# Side-chain chemistry of a minibinder against a DUF3892 protein

A surface built from β-strands and loops asks two things of a binder: nonpolar side chains need covering, while polar groups need partners to replace the water they lose. The site considered here, on a bacterial DUF3892 domain-containing protein, mixes valine, isoleucine and proline with arginines, serines and exposed backbone. The binder that faces it has 72 residues, forming a short N-terminal loop and two helices.

Target sequence: MTVRIYQVHMEGGEEHEHIAEVAWVNVADPNEKGTSSRSGMVQWLEEAPSHRAIVSDGMSSVEVGVVNATPKYLRTHADGKWTNNLLALPRY

Starting binder sequence: DDNMSAEEIIELLKKLKAAMVNDLKEYQAKAAKLRESGDYKALKKAQKEYKVLAKDNAQEYMGLMKKLKALQ

Predicted structure:
């Protein structure tokens, strides 16, 4: 299952580690949508290799990964490099 | 927030297909090694895990194909 993250909730700062919650939608089924905590999304991404998350700008998409830190947090990546597409999303 | 472009869906389909091809190759190599070593418990586990992964990816591929056709 692939979800598209389209909004972020920030707590305690404006860096990637401060993304506390994400709003998501199933890319294949727009009726399947919700919110997940950082730890909930990290766990879901690590549960199975078929679980994927992306950020879209309407033209292209980038993959969301898990940064191995304490605690683990979310960040986009492309071409073997970390990127900042999650921080560009609307806040809620 | 729930609509992706046809270009984005085509890109996802390409990436998903490449992942599915790689998953099969990795599974076949792992299964061959486990069979040669006689570790049949690990072989059965690997087969089950691959079957689940392949089914999930195939269902997503079909769902994205349906979405792409609706956009064209």
């Amino acid at each position: 299952m692939t979800v598209r993250i389209y909004q972020v909730h920030m707590e305690g700062g404006e860096e990637h580690e401060h993304i506390a919650e994400v709003a998501w939608v199933n890319v294949a089924d727009p009726n399947e949508k919700g919110t997940s905590s950082r730890s909930g999304m990290v766990q879901w991404l690590e549960e199975a290799p078929s679980h994927r998350a992306i950020v879209s700008d309407g033209m292209s998409s980038v993959e969301v990964g898990v940064v191995n830190a304490t605690p683990k947090y979310l960040r986009t990546h492309a071409d073997g490099k970390w990127t900042n597409n999650l921080l560009a999303l609307p806040r809620y | 927030d729930d609509n992706m472009s046809a270009e984005e869906i085509i890109e996802l389909l390409k990436k998903l297909k490449a992942a599915m091809v790689n998953d099969l190759k990795e599974y076949q190599a792992k299964a061959a090694k486990l069979r040669e070593s006689g570790d049949y418990k690990a072989l059965k586990k690997a087969q089950k895990e691959y079957k689940v992964l392949a089914k999930d990816n195939a269902q997503e591929y079909m769902g994205l194909m349906k979405k792409l056709k609706a956009l064209q």

All structures and binding outcomes here are computational predictions, and none has been tested by experiment.

In the starting model, binder M4, L12 and L64 cover target V27 and I54. Binder E8, in helix 1, meets the target segment from S56 to M59, while D56, N57 and E60, in helix 2, form polar contacts around target T2, S50 and R52. Each trial mutates the parent sequence, meaning the best design so far, and is judged against it.

## The rim of the interface and the exposed helix surface

Trial 1 makes the mutation K67Q near the end of helix 2, where the lysine hydrogen-bonds to the backbone of target V27. Predicted affinity increases, and Q67 enters the parent sequence. The glutamine keeps that bond and also rests against target P30, while binder E11 gains contact with target S60. A shorter, neutral side chain may fit more closely against this loop.

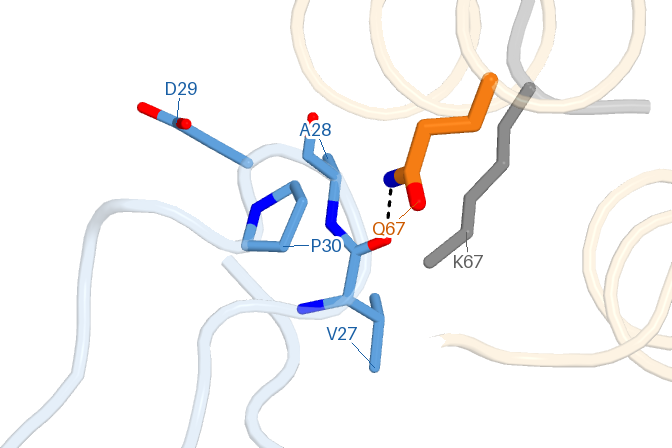
K67Q beside target V27, A28, D29 and P30, with the old side chain in gray, the new one in orange and target residues in blue. These views use one predicted model apiece and draw its polar contacts as dashes; only those that persist from model to model count as bonds in the text.

Trial 2 combines N3E, D23Q and E36K. Binder N3, in the N-terminal loop, only grazes target R4, and neither D23 nor E36, both in helix 1, has a lasting target contact. The variant is expected to be a weaker binder and is dropped. E3 still grazes target R4, Q23 brushes target R52, and K36 has no partner, so the contacts single out no cause.

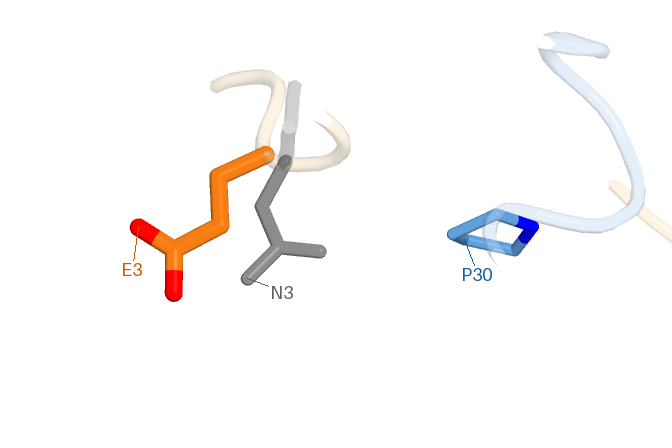
N3E shown with target P30.

Trial 3 tests D23Q alone, replacing an aspartate that has no regular partner on the target. The modelled interaction gets weaker, and D23 stays. The glutamine makes only glancing contact with target R52. Losing a long-range attraction between the carboxylate and that arginine is one possible reason, and this mutation could account for the result of trial 2.

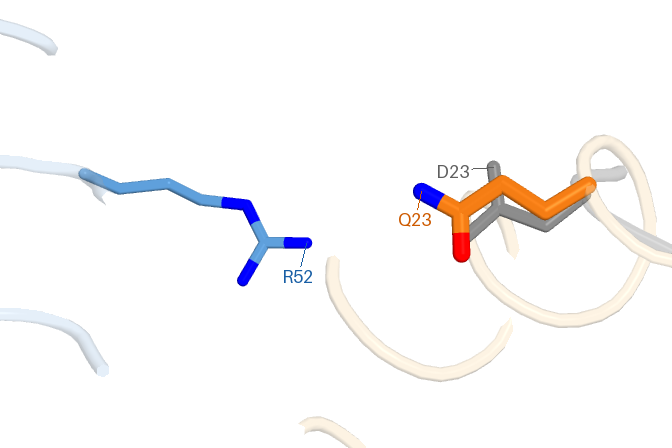
D23Q shown with target R52.

Trial 4 isolates E36K, a charge reversal at a helix 1 position clear of the target. It is predicted to be harmless but brings no gain, so it is not kept. The lysine also finds no partner, which suggests that charge this far from the site matters little.

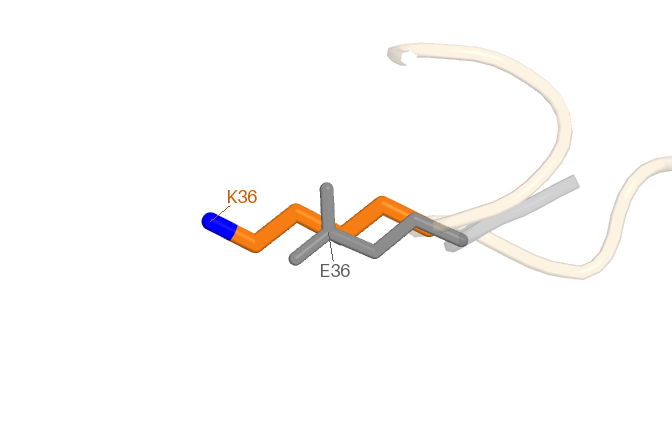
E36K, with no target residue near enough to draw.

Trial 5 introduces K17Q at another helix 1 position without a persistent target contact. Predicted affinity is essentially unchanged, and the parent sequence retains K17. The glutamine likewise stays out of the interface, presumably in solvent.

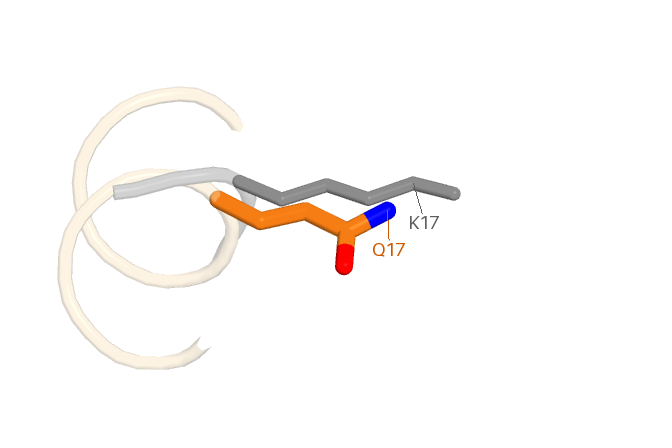
K17Q, with no target residue within drawing range.

## The N-terminal loop, the central patch and the end of helix 2

Trial 6 makes D2Y in the binder's loop, where the backbone of D2 hydrogen-bonds to target R4 in the parent model. The modelled interaction stays about as strong, and the mutation is not adopted. The tyrosine lies against target V25, but the hydrogen bond is gone, so a nonpolar gain may offset a polar loss.

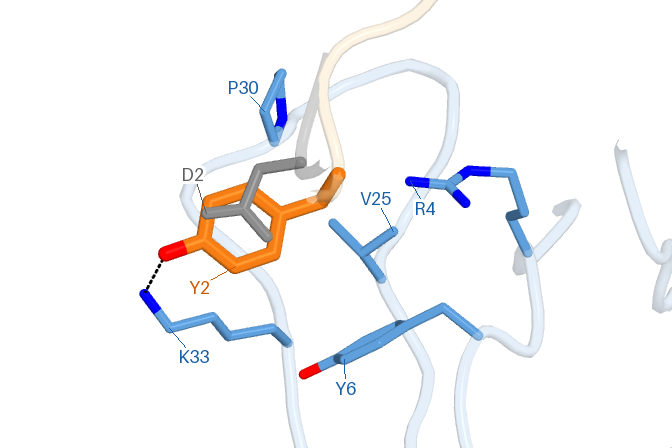
D2Y among target R4, Y6, V25, P30 and K33.

Trial 7 brings together M4I, L16K and E60L. Binder M4 rests on target V27, and L16, in helix 1, lightly touches target R52. Binder E60 lies against target M1 and T2, hydrogen-bonds to the side chain and backbone of T2, and forms a salt bridge with R52. Predicted affinity decreases sharply, and the variant is discarded. The model cannot place it reliably, so no new contacts can be described. Leucine cannot reproduce the polar bonds of E60, and K16 may repel target R52, but the three effects cannot be separated.

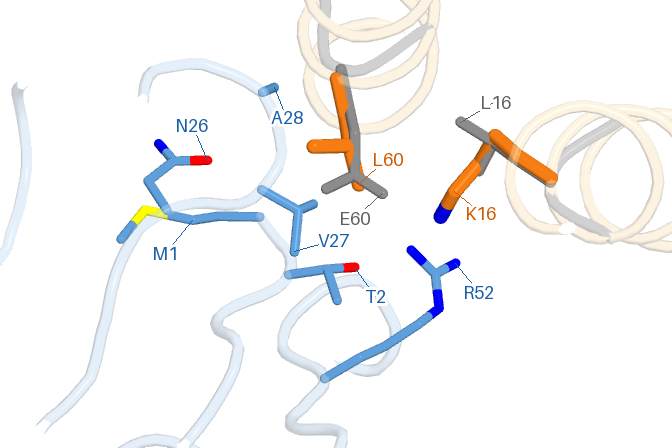
E60L and L16K superimposed on the parent's pose, with target M1, T2, N26, V27, A28 and R52.

Trial 8 makes Q67E, replacing the glutamine that bonds to the backbone of target V27 and touches P30. The mutation is predicted to be helpful and joins the parent sequence. E67 gives up the hydrogen bond and sits against target A28 and P30. Elsewhere, binder D1 gains a salt bridge with target R4, and binder E60 gains a hydrogen bond to the backbone of target M1. Since E67 forms no salt bridge itself, the benefit may come from a small adjustment in how the whole binder sits.

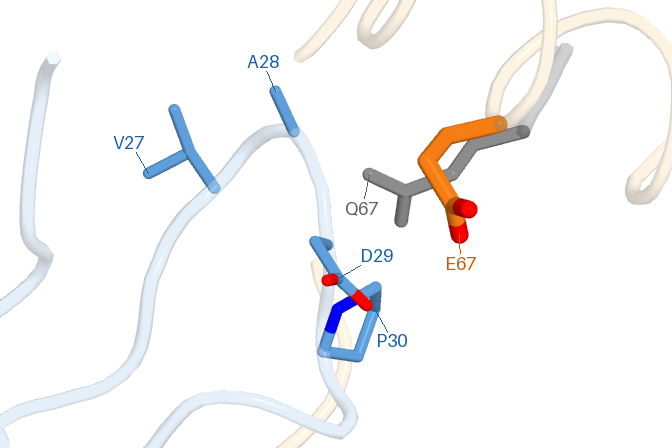
Q67E beside target V27, A28, D29 and P30.

## The target-facing sides of the two helices

Trial 9 combines D1N, E11L and L12M. Binder D1 holds target R4 through a backbone hydrogen bond and a salt bridge. In helix 1, E11 touches target S60 and bonds to the backbone of S61, while L12 covers target V27 and I54. This design is expected to be a weaker binder and is set aside. N1 only skims target R4 and Y6, and L11 hardly reaches target M59, although M12 keeps the leucine's contacts and adds target T2. A hydrogen bond to the backbone of target G58 passes from binder E8 to S5. The lost polar bonds at positions 1 and 11 are a plausible cause, though no mutation is isolated.

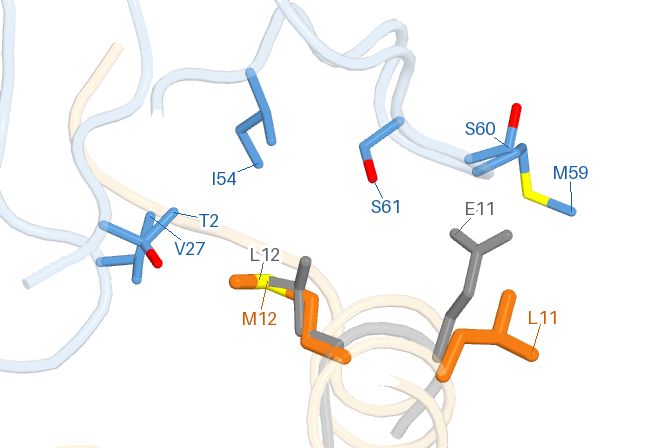
L12M and E11L with target T2, V27, I54, M59, S60 and S61.

Trial 10 makes L53Q in helix 2, where the leucine leans on target P49 and S50. Predicted affinity holds level, and the parent sequence is unchanged. The glutamine keeps contact with P49. Binder D56 gains a bond to the backbone of target M1 and contact with S50, and binder E8 reaches target S60. However, binder D1 loses its salt bridge and E11 its hold on target S60 and S61. These shifts may roughly cancel.

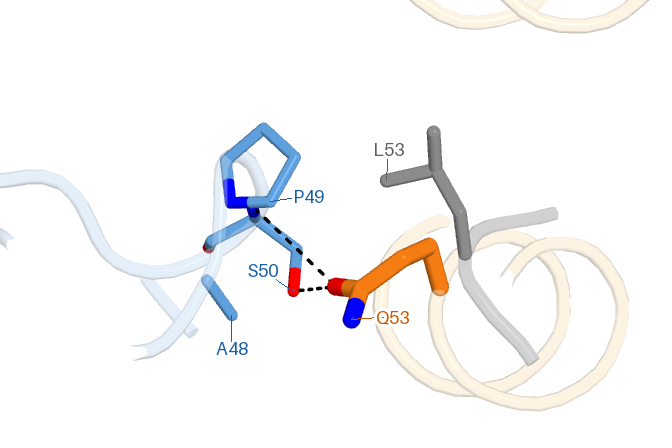
L53Q beside target A48, P49 and S50.

Trial 11 replaces the same leucine, still against target P49 and S50, through L53R. The variant is expected to bind about as well as the parent sequence and is not carried forward. Arginine retains both contacts, probably using its aliphatic stem. Binder D56 again gains contacts with target M1 and S50, while binder E67 leaves target A28. Position 53 apparently does not require a hydrophobic residue.

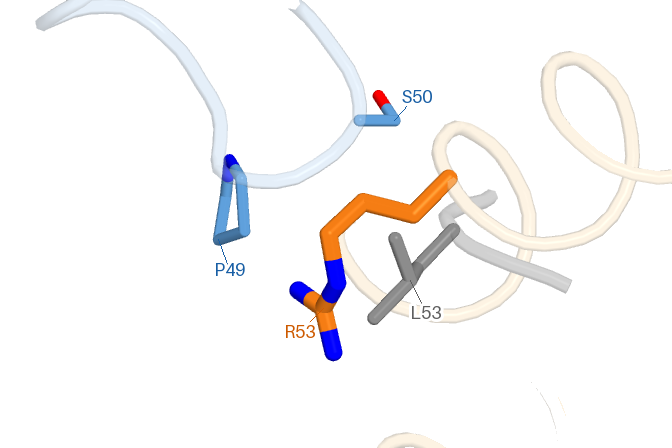
L53R beside target P49 and S50.

Trial 12 joins E11Q, L12R and E67I. In the parent model, E11 engages target S60 and S61, L12 covers target V27 and I54, and E67 lies against target A28 and P30. The modelled interaction gets much weaker, and none of the mutations is kept. The binder adopts a different pose, in which R12 forms a salt bridge with target E63 and touches H77, I67 grazes target D79 and G80, and Q11 has no stable partner. The cost of burying a charge on the nonpolar patch is a likely cause, although the other mutations may contribute. A new salt bridge means little when the original interface is displaced.

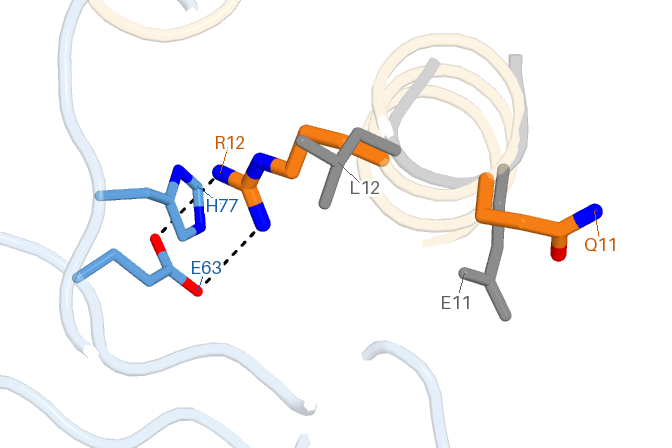
L12R and E11Q with target E63 and H77, the parent binder superimposed on the variant's pose.

Trial 13 combines N3D, L53K and E60G. Binder N3 is at the fringe of target R4, L53 rests on target P49 and S50, and E60 links target M1, T2 and R52. The set is predicted to be very harmful and is rejected. The pose changes, leaving D3 in faint contact with target G80 and K81, K53 brushing target R52, and G60 without a partner. Because position 53 tolerates arginine, suspicion falls mainly on glycine, which removes the carboxylate and tends to destabilize helices.

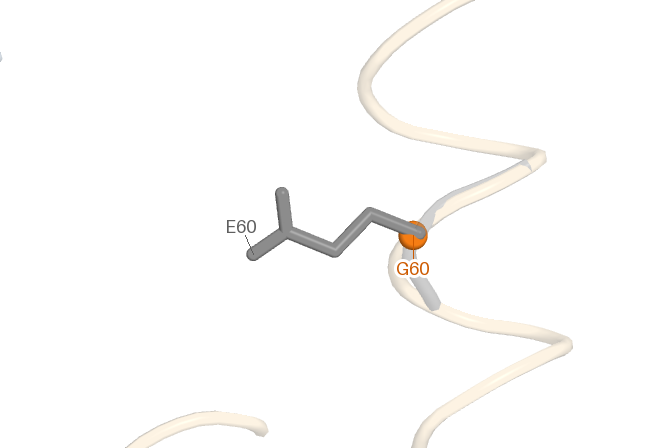
E60G with the parent binder superimposed on the variant's pose and no target residue near enough to draw.

## Polar contacts with the target's loops and N-terminus

Trial 14 makes E11S, shortening the side chain that touches target S60 and bonds to the backbone of S61. The mutation is predicted to be harmless, with no advantage, and E11 remains. Serine makes no lasting target contact, and the salt bridge between binder D1 and target R4 also disappears. Both interactions therefore seem dispensable, which weakens the explanation offered for trial 9: their loss alone is unlikely to account for that result.

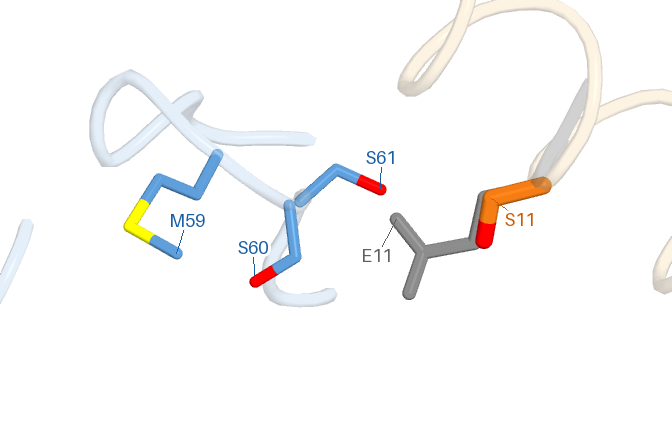
E11S beside target M59, S60 and S61.

Trial 15 makes E60R alone, reversing the charge of the residue that hydrogen-bonds to target M1 and T2 and pairs with R52. The variant is expected to be a far weaker binder, so E60 stays. The binder shifts to another pose, where R60 hydrogen-bonds to target S61. Arginine probably cannot serve a site that suits a hydrogen-bond acceptor and already holds a positive charge. This single mutation supports the inference that losing the carboxylate also contributes in trials 7 and 13.

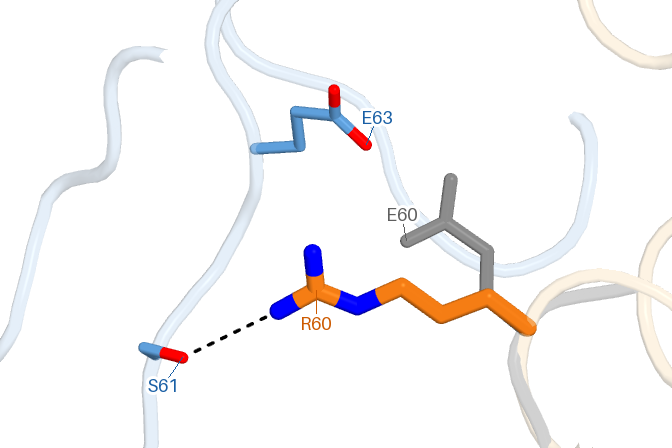
E60R with target S61 and E63, the parent binder superimposed on the variant's pose.

Trial 16 combines D23Q, K48N and L53S. Neither D23 in helix 1 nor K48 in helix 2 contacts the target consistently, while L53 lies on target P49 and S50. Predicted affinity increases, and all three mutations pass into the parent sequence. Q23 now rests on target P49 and hydrogen-bonds to its backbone, S53 only skims target A48, P49 and S50, and N48 remains unengaged. Binder D56 gains a bond to the backbone of target M1 and lies against M1 and S50, while binder E67 loses target A28.

D23Q alone is predicted to be harmful in trial 3, so its effect appears to depend on context. The small serine may free space at target P49 for the glutamine to occupy. That remains an inference, since K48N is also present and position 67 has changed in the meantime.

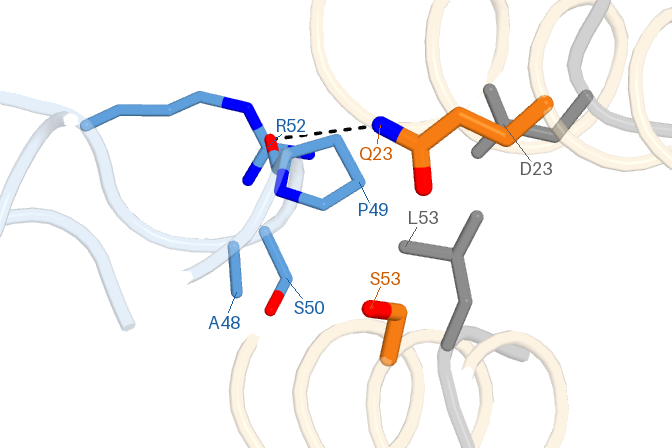
L53S and D23Q with target A48, P49, S50 and R52.

Trial 17 introduces E11V, D56N and L64I. Binder E11 engages target S60 and S61, D56 hydrogen-bonds to target S50 and the backbone of M1, and L64 covers target V27 and A28. The modelled interaction gets far weaker, and the parent sequence stands. I64 preserves the leucine's contacts and binder M4 gains target I54, but V11 merely grazes target M59 and N56 scarcely reaches target S50. Binder Q23 also loses its hold on target P49. Given the tolerance of E11S, D56N is a plausible cause, although valine and isoleucine are both β-branched and may also disturb their helices.

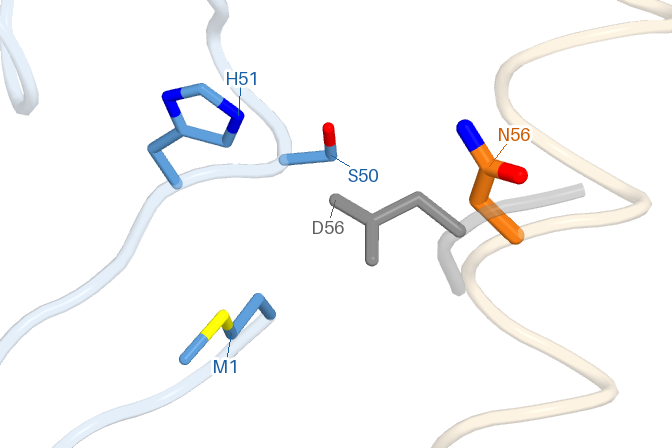
D56N beside target M1, S50 and H51.

## The interface as a whole

The best design is that of trial 16. It differs from the start by D23Q, K48N, L53S and K67E, has a confidently modelled interface, and is expected to be a much stronger binder.

Final binder sequence: DDNMSAEEIIELLKKLKAAMVNQLKEYQAKAAKLRESGDYKALKKAQNEYKVSAKDNAQEYMGLMKELKALQ

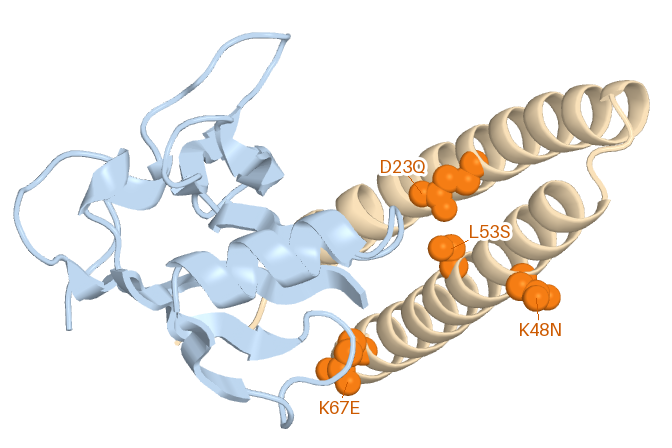
The final complex, with the target in pale blue, the binder in pale orange and the side chains that differ from the start as orange spheres.

The predictions favor, above all, a glutamate at binder position 60, where it bonds to target M1 and T2 and pairs with R52. Binder D56 and N57 extend this polar network to target S50 and R52, although D56 is changed only in combination and N57 is never varied. Beside it, the favored designs keep nonpolar side chains at binder positions 4, 12 and 64 over target V27, A28 and I54.

At the rim, the predictions prefer glutamate to glutamine, and glutamine to lysine, at binder position 67 beside target P30. They favor binder Q23 against target P49 when S53 and N48 accompany it. Binder positions 2, 11, 17, 36 and 53 tolerate the single mutations tried. The models argue against replacing E60 and against introducing Q23 alone, and, less certainly, against placing a charge at position 12 or neutralizing D56.